Replacements in an antibody Fv designed against a Turicibacter excisionase family DNA-binding protein

Target sequence: MSKNDLNGETVRKQKLLISDKMNVTIDEAVELMSIGKVTLNKLAEAGYIPSFFVGAKRCFPRWALEEFTRNFVFKRIDLQTLEVSHIDNDYEELVQRLKQDNQVLKNKLDMAKKALA

Starting antibody sequence: VH: QVQLVQSGAEVKKPGASVKVSCKASGYLANAGSSNWMRQAPGQGLEWMGWILLEDGDTTYADKFQGRVTFTLDTSISTAYMELSRLRSDDTAVYYCARINHSLLALAYWGQGTLVTVSS VL: DVVMTQSPLSLPVTLGQPASISCRSSQSLLFTFGNILLHWYLQKPGQSPQLLIYLASNRLSGVPDRFSGSGSGTDFTLKISRVEAEDVGVYYCMQNKGLRITFGQGTKLEIK

This is the structural model for those sequences.
Amino acid sequence: MSKNDLNGETVRKQKLLISDKMNVTIDEAVELMSIGKVTLNKLAEAGYIPSFFVGAKRCFPRWALEEFTRNFVFKRIDLQTLEVSHIDNDYEELVQRLKQDNQVLKNKLDMAKKALA
Amino acid sequence: QVQLVQSGAEVKKPGASVKVSCKASGYLANAGSSNWMRQAPGQGLEWMGWILLEDGDTTYADKFQGRVTFTLDTSISTAYMELSRLRSDDTAVYYCARINHSLLALAYWGQGTLVTVSS
Amino acid sequence: DVVMTQSPLSLPVTLGQPASISCRSSQSLLFTFGNILLHWYLQKPGQSPQLLIYLASNRLSGVPDRFSGSGSGTDFTLKISRVEAEDVGVYYCMQNKGLRITFGQGTKLEIK
Repeated sequence: MSKNDLNGETVRKQKLLISDKMNVTIDEAVELMSIGKVTLNKLAEAGYIPSFFVGAKRCFPRWALEEFTRNFVFKRIDLQTLEVSHIDNDYEELVQRLKQDNQVLKNKLDMAKKALA
Repeated sequence: QVQLVQSGAEVKKPGASVKVSCKASGYLANAGSSNWMRQAPGQGLEWMGWILLEDGDTTYADKFQGRVTFTLDTSISTAYMELSRLRSDDTAVYYCARINHSLLALAYWGQGTLVTVSS
Repeated sequence: DVVMTQSPLSLPVTLGQPASISCRSSQSLLFTFGNILLHWYLQKPGQSPQLLIYLASNRLSGVPDRFSGSGSGTDFTLKISRVEAEDVGVYYCMQNKGLRITFGQGTKLEIK
């Protein structure tokens, strides 16, 4: 920052970064999300991402974009149908893995209890 | 809010096409999407698809893919549904409707357009 | 597609008595932000459908308090505590989770 800026002879308005805004336009949301404009409008209209209108212009609260990202981690959205699936191919496989993990943790706990005796 | 007024009743022969208009007025006339449903006499409601008003992107129900086309004239806040190669079982009341984005539900409905297909 | 199944399909009711309509979805309608994307409509004779209950349990402004909606996941119920003559028509549940909207078959409510 130059001394001229501090002394007010040339004053530049400080632009608000997109990441600092509470609400963003569709074009700003495209930039933040790396998701195309048509896709974002589809997701918003289908209710995946809360949005509101100022006149005819669609806007997003920033928290809505963040919650969308959180809610769809490890998920796949079909862009033609907007059907949601897990990246994992088989719920039975996930259930078996979780049962194995639970049994392993139970065994470790039992061993820890015996060591404390 | 939005109010939706549809074009009048139509009588068509099998094999023809029909184009139903849906004119919007009010605060959100050009915002969101236009959804299309139909209802055969004495039957339930059937969703046909939707068109995004901002960019004209369309999604059609599988049953109507290849026979239905949605279009827009945003200068007069009007959406159109055209159904081609009409059959007698396309006789129905056709509705346009809009989502209220606070309710996430189809809250605004046109009055319906009766299309009769008879030989 | 999500299949929506209503019961009963025909519901004759005596004036002043309660009515209950069931709607079941083939998959959960729970969506992001805790929203349940299930809605109830009444289509009175000769009219367009009108929204009654949105997001499973919320009455639209102007809908009488004798209407209530409940349920979660895949099973939903619309109740009318005391049926009045103006309640005659066909009731539809509707889901709009994702791109493709589907309706239940409809429940025709009649005064017997």

The target was an excisionase family DNA-binding protein from Turicibacter. Residues were numbered sequentially along each chain, not by an antibody scheme. Every effect on binding described here came from a calculation on a computed structure, and nothing was measured experimentally.

In the starting model, the heavy-chain loops covered a target helix bearing Val38, Asn41, Lys42 and Glu45, along with nearby Phe53 and Ala56. The first light-chain loop (CDR-L1) lay across target Gly47, Tyr48 and Pro50 and a helical surface running from Trp63 to Phe72, while CDR-L3 reached target Thr81 and Leu82. Each round was built on, and compared with, the best design so far, called the template.

1. Light-chain phenylalanine 33, a CDR-L1 residue resting against target Pro50, Trp63, Ala64 and Glu67, was changed to asparagine. For predicted binding, the replacement was inconsequential, and the template was kept. The asparagine only grazed target Gly47, and two neighboring contacts lapsed, but light-chain Leu99 gained a backbone hydrogen bond to target Thr81. Either that bond offset the losses or the ring had contributed little.

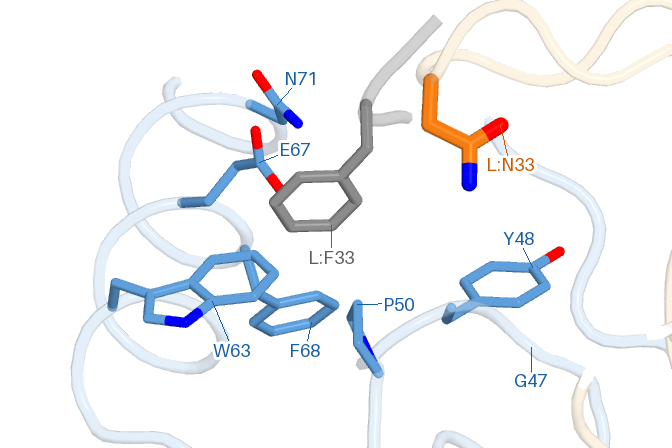
Light-chain phenylalanine 33 (gray) to asparagine (orange), with target residues including Gly47, Pro50, Trp63 and Glu67 in blue. Each close-up shows one of several predicted models, with close polar atoms joined by dashes; the discussion ignores those that don't recur across predictions.

2. Heavy-chain glutamate 54 in CDR-H2, hydrogen-bonded to target Asn41, was changed to glutamine. The variant did essentially nothing to computed binding and was not carried forward. Glutamine lay against Asn41 without the hydrogen bond, suggesting that neither this bond nor the charge mattered much in this template.

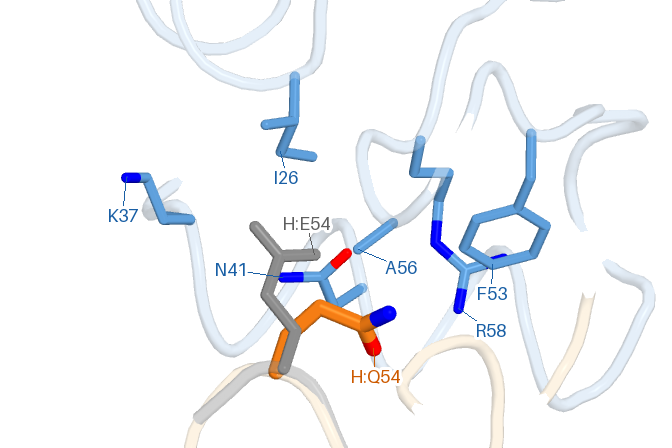
Heavy-chain glutamate 54 to glutamine, with target Lys37, Asn41, Phe53 and Arg58.

3. Heavy-chain leucine 52 (CDR-H2) was changed to isoleucine, and light-chain arginine 100 (CDR-L3) to proline. The leucine had touched target Asn41, Lys42 and Glu45, whereas the arginine had no consistent target contact. With both replacements in the sequence, predicted affinity was higher, and this variant became the template. Isoleucine kept the Asn41 and Lys42 contacts. Heavy-chain Trp50 and Ile99 newly reached target Ala46 and Glu45, respectively, and target Lys42 traded a salt bridge with heavy-chain Asp57 for a hydrogen bond with heavy-chain Thr59. The branched isoleucine may have reseated the heavy chain on the helix, or proline may have stiffened its loop, but their effects were not separated.

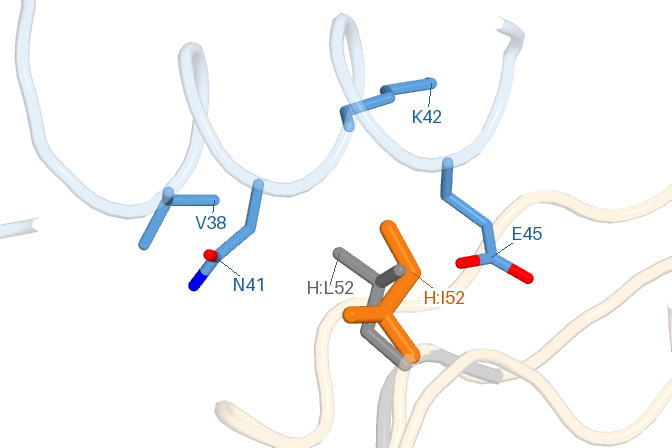
Heavy-chain leucine 52 to isoleucine, with target Val38, Asn41, Lys42 and Glu45.

4. Heavy-chain isoleucine 99 (CDR-H3), which touched target Glu45, was changed to glutamate, and light-chain threonine 32 (CDR-L1), which touched target Asn71 and Phe72, to phenylalanine. What followed was a severe impairment of predicted binding, and the template stood. The complex could not be modelled reliably, so no new contacts were assigned. Repulsion between the new carboxylate and Glu45 was a plausible cause, although neither replacement was tested alone.

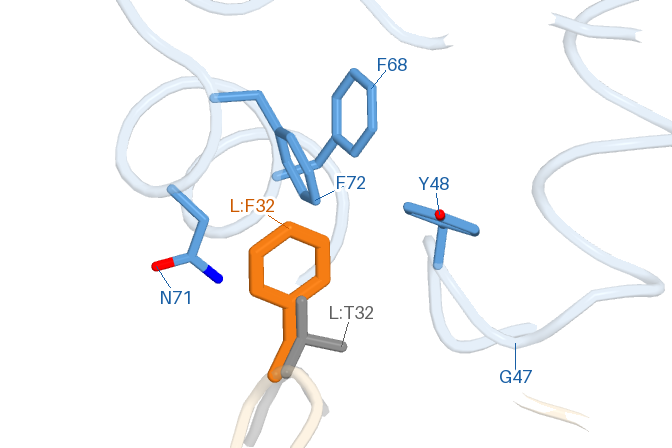
Light-chain threonine 32 to phenylalanine, laid onto the template's pose, with target Tyr48, Phe68, Asn71 and Phe72.

5. Heavy-chain aspartate 55 (CDR-H2), which lay against target Val38 and hydrogen-bonded to Asn41, was changed to glutamate. For modelled binding, this was harmful, and it was not retained. Glutamate preserved both interactions, but heavy-chain Ile52 shifted from target Asn41 and Lys42 to Glu45. The extra methylene may have made the loop fit the helix less well, though the contacts gave no clear explanation.

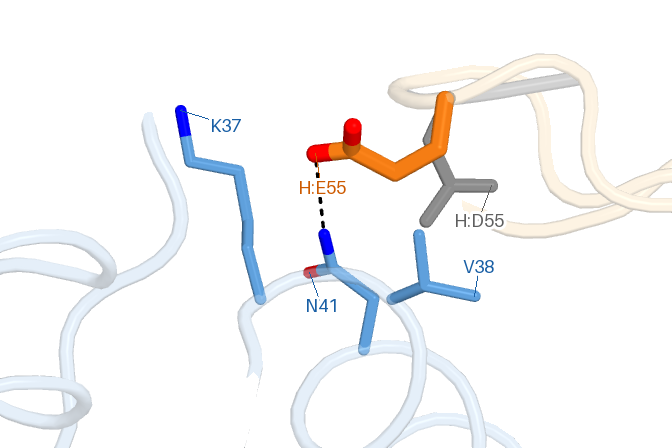
Heavy-chain aspartate 55 to glutamate, with target Lys37, Val38 and Asn41.

6. Light-chain glycine 98 (CDR-L3), in marginal contact with target Thr81, was changed to asparagine. Relative to the template, the variant improved predicted binding, and it was carried forward. Asparagine brushed target Thr81, Leu82 and Glu83, so a polar side chain may have added useful reach, though such light contacts were thin evidence. Heavy-chain Ile52 shifted just as in round 5, so that shift alone was unlikely to explain either outcome.

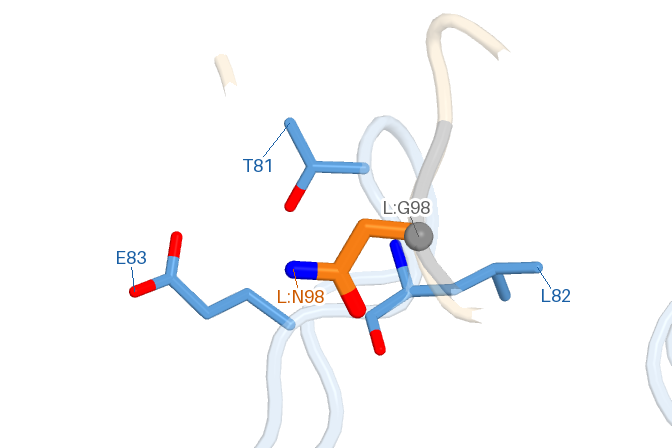
Light-chain glycine 98 to asparagine, with target Thr81, Leu82 and Glu83.

7. Heavy-chain serine 33 (CDR-H1), which sat against target Glu45 and held it through backbone and side-chain hydrogen bonds, was changed to threonine. Once threonine was in place, computed affinity was far lower, and serine was kept. The bonds to Glu45 survived, but heavy-chain Trp50 lost contact with target Lys42, and heavy-chain Glu54 came close to the like-charged target Glu45. The added methyl group probably crowded a tight site and disturbed its surroundings.

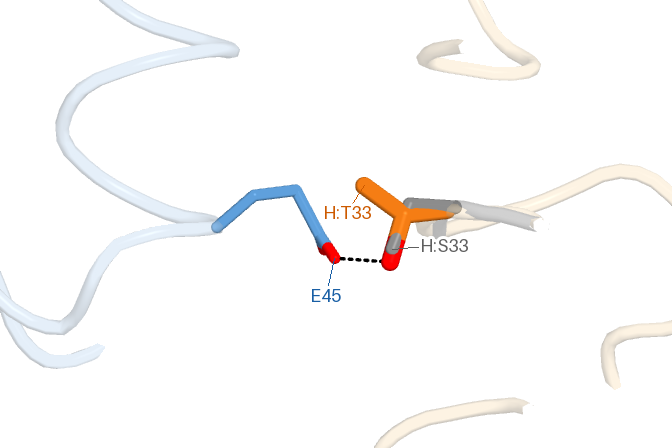
Heavy-chain serine 33 to threonine, with target Glu45.

8. Heavy-chain glutamate 54, which in the current template formed a salt bridge with target Arg58, was changed to isoleucine. Impairment of predicted binding followed, and the template was unchanged. Isoleucine rested on target Asn41, the salt bridge was gone, and heavy-chain Leu28 and Ala31 lost their contacts with target Phe53 and Ala56, respectively. Loss of the charge pair was a likely cause. The tolerated glutamine of round 2 had remained polar and had no such bridge to break.

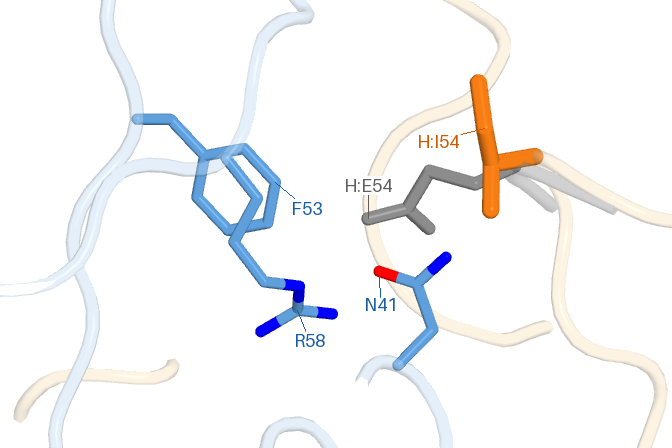
Heavy-chain glutamate 54 to isoleucine, with target Asn41, Phe53 and Arg58.

9. Heavy-chain serine 33, still doubly hydrogen-bonded to target Glu45, was changed to arginine. For predicted binding, the replacement was very harmful, and it was discarded. No dependable model of the complex emerged. Although arginine complements glutamate in charge, this result and that for threonine suggested that the site had little room for anything larger than serine.

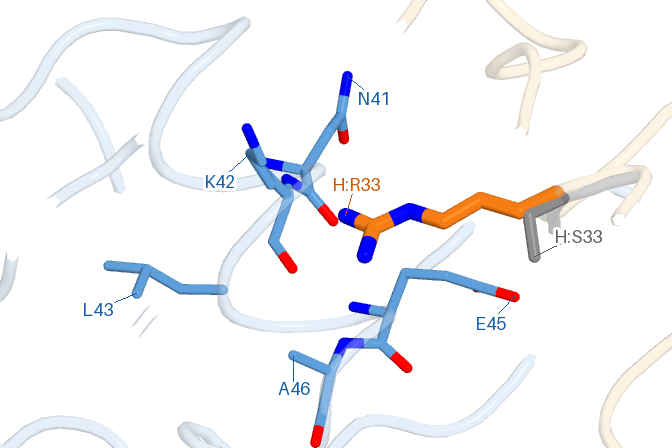
Heavy-chain serine 33 to arginine, laid onto the template's pose, with target Asn41, Lys42, Glu45 and Ala46.

10. Light-chain phenylalanine 31 (CDR-L1), which covered target Gly47 and Tyr48, was changed to isoleucine. The variant improved computed binding and became the template. Isoleucine touched the same two residues. In the heavy chain, Ile52 returned from target Glu45 to Asn41 and Lys42, Glu54 gained contact with target Asn41, and Ala31 left target Ala56. A compact, branched hydrophobic group may have fitted the target loop better than a ring, although its own contacts did not show why.

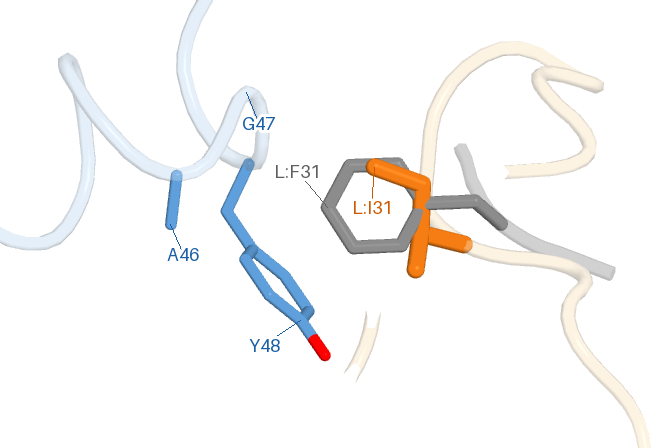
Light-chain phenylalanine 31 to isoleucine, with target Ala46, Gly47 and Tyr48.

11. Light-chain threonine 32, now hydrogen-bonded to the backbone of target Tyr48 as well as touching Asn71 and Phe72, was changed to glycine. With glycine in the sequence, predicted affinity was about the same, and the template was kept. Only a faint contact with Asn71 remained, implying that the threonine's interactions had brought little net benefit.

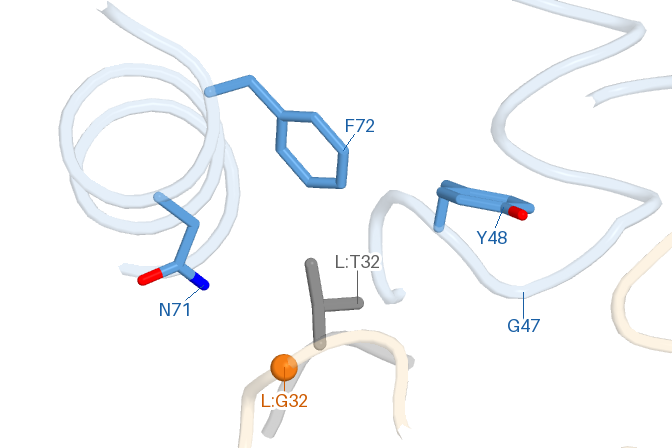
Light-chain threonine 32 to glycine, with target Tyr48, Asn71 and Phe72.

12. Light-chain threonine 32, with the same contacts to target Tyr48, Asn71 and Phe72, was changed to tyrosine. No appreciable net effect on modelled binding followed, and threonine stayed. Tyrosine kept a hydrogen bond to the Tyr48 backbone and spread over target Tyr48, Glu67, Phe68, Asn71 and Phe72, while light-chain Ile31 and Phe33 lost target Gly47 and Ala64, respectively. Gains and losses may have cancelled. Tolerance of a ring here also pointed toward heavy-chain Glu99 as the likelier problem in round 4.

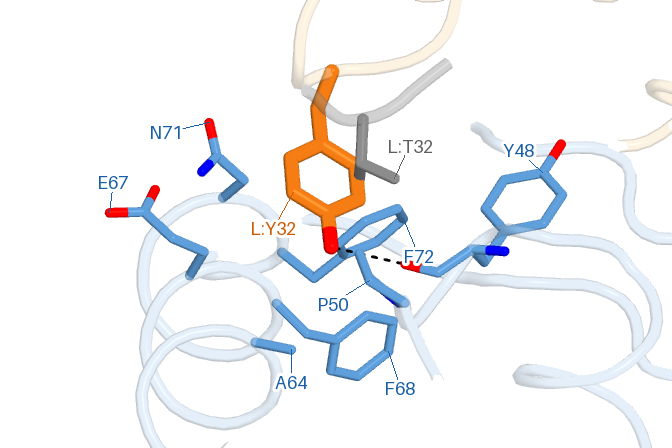
Light-chain threonine 32 to tyrosine, with target Tyr48, Glu67, Phe68, Asn71 and Phe72.

13. Light-chain isoleucine 31, lying on target Gly47 and Tyr48, was changed to valine, and light-chain lysine 97 (CDR-L3), whose backbone hydrogen-bonded to target Tyr48, to methionine. For predicted binding, the pair was harmful, and neither was retained. Methionine preserved the backbone bond, but valine made no lasting target contact. Heavy-chain Leu104 lost target Gly47, and light-chain Gln27 and Asn98 lost the hydrogen bonds to target Glu83 that they made in the template. Valine may have been too short, although a cost from removing the lysine could not be excluded.

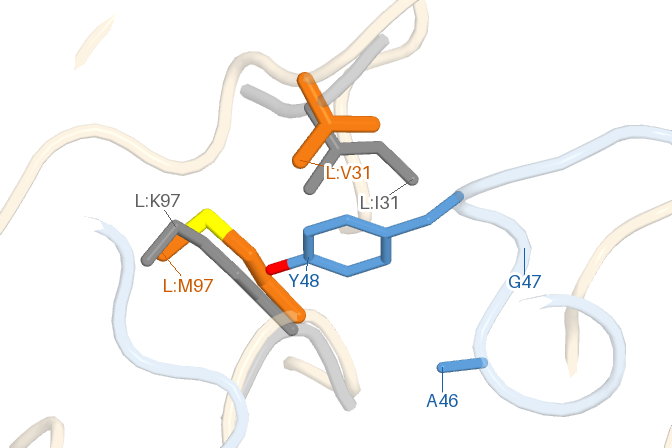
Light-chain isoleucine 31 to valine and lysine 97 to methionine, with target Ala46, Gly47 and Tyr48.

14. Light-chain isoleucine 31 was changed to asparagine, and light-chain threonine 32 to isoleucine. Together, the old residues had engaged target Gly47, Tyr48, Asn71 and Phe72. The variant reduced computed binding, and the template stood. Asparagine only skimmed Gly47, and the new isoleucine touched Asn71 alone. Heavy-chain Tyr27 lost a hydrogen bond to the backbone of target Phe53, while heavy-chain Leu104 and light-chain Phe33 each lost a contact. Since position 32 had tolerated very different residues, lost hydrophobic packing at position 31 was the more probable, though unproven, cause.

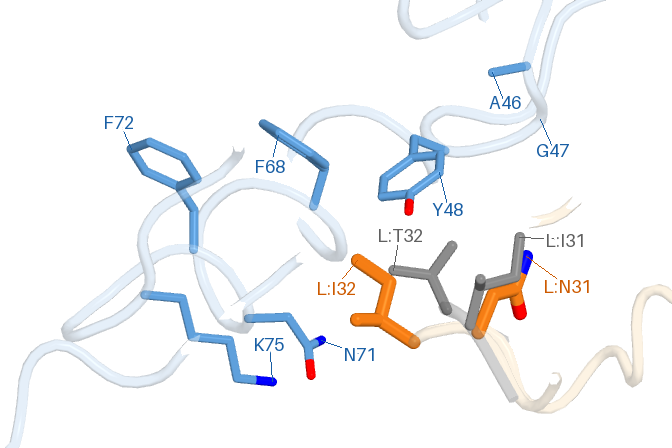
Light-chain isoleucine 31 to asparagine and threonine 32 to isoleucine, with target Gly47, Tyr48, Asn71 and Phe72.

The best design overall was that of round 10, carrying heavy-chain Ile52 and light-chain Ile31, Asn98 and Pro100. Its predicted binding was far better than that of the start, and its interface was modelled with moderate confidence.

Final antibody sequence: VH: QVQLVQSGAEVKKPGASVKVSCKASGYLANAGSSNWMRQAPGQGLEWMGWIILEDGDTTYADKFQGRVTFTLDTSISTAYMELSRLRSDDTAVYYCARINHSLLALAYWGQGTLVTVSS VL: DVVMTQSPLSLPVTLGQPASISCRSSQSLLITFGNILLHWYLQKPGQSPQLLIYLASNRLSGVPDRFSGSGSGTDFTLKISRVEAEDVGVYYCMQNKNLPITFGQGTKLEIK

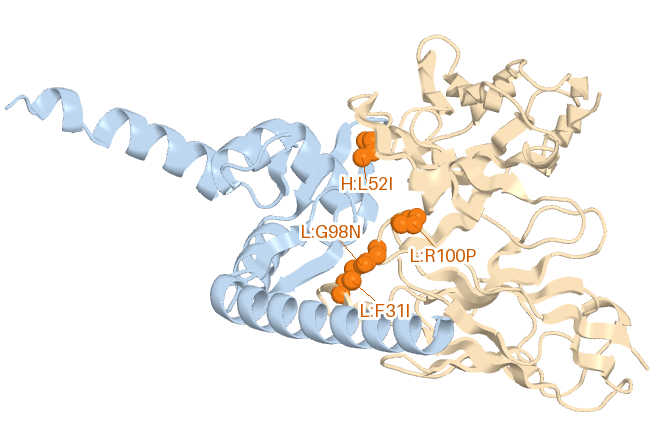
The final complex, with the target in pale blue, the antibody in pale orange and side chains that differ from the start as orange spheres.

The predictions favored an interface centered on target Glu45, held by a small hydrogen-bonding serine at heavy-chain position 33 and surrounded by heavy-chain Trp50, Ile99 and His101. Nearby, they favored a short aspartate at heavy-chain position 55 against target Val38 and Asn41, and a glutamate at heavy-chain position 54 where it could pair with target Arg58. Heavy-chain Ile52 and light-chain Pro100 were supported only as a pair. In the light chain, the preferred residues were a hydrophobic isoleucine at position 31, over target Gly47 and Tyr48, and a polar asparagine at position 98, beside target Glu83. Light-chain positions 32 and 33 appeared permissive despite their many contacts. The predictions argued against enlarging heavy-chain Ser33, lengthening heavy-chain Asp55 or replacing heavy-chain Glu54 with a hydrophobic residue. Less certainly, because the replacements came in pairs, they also disfavored an acid at heavy-chain position 99 and a shorter or polar side chain at light-chain position 31.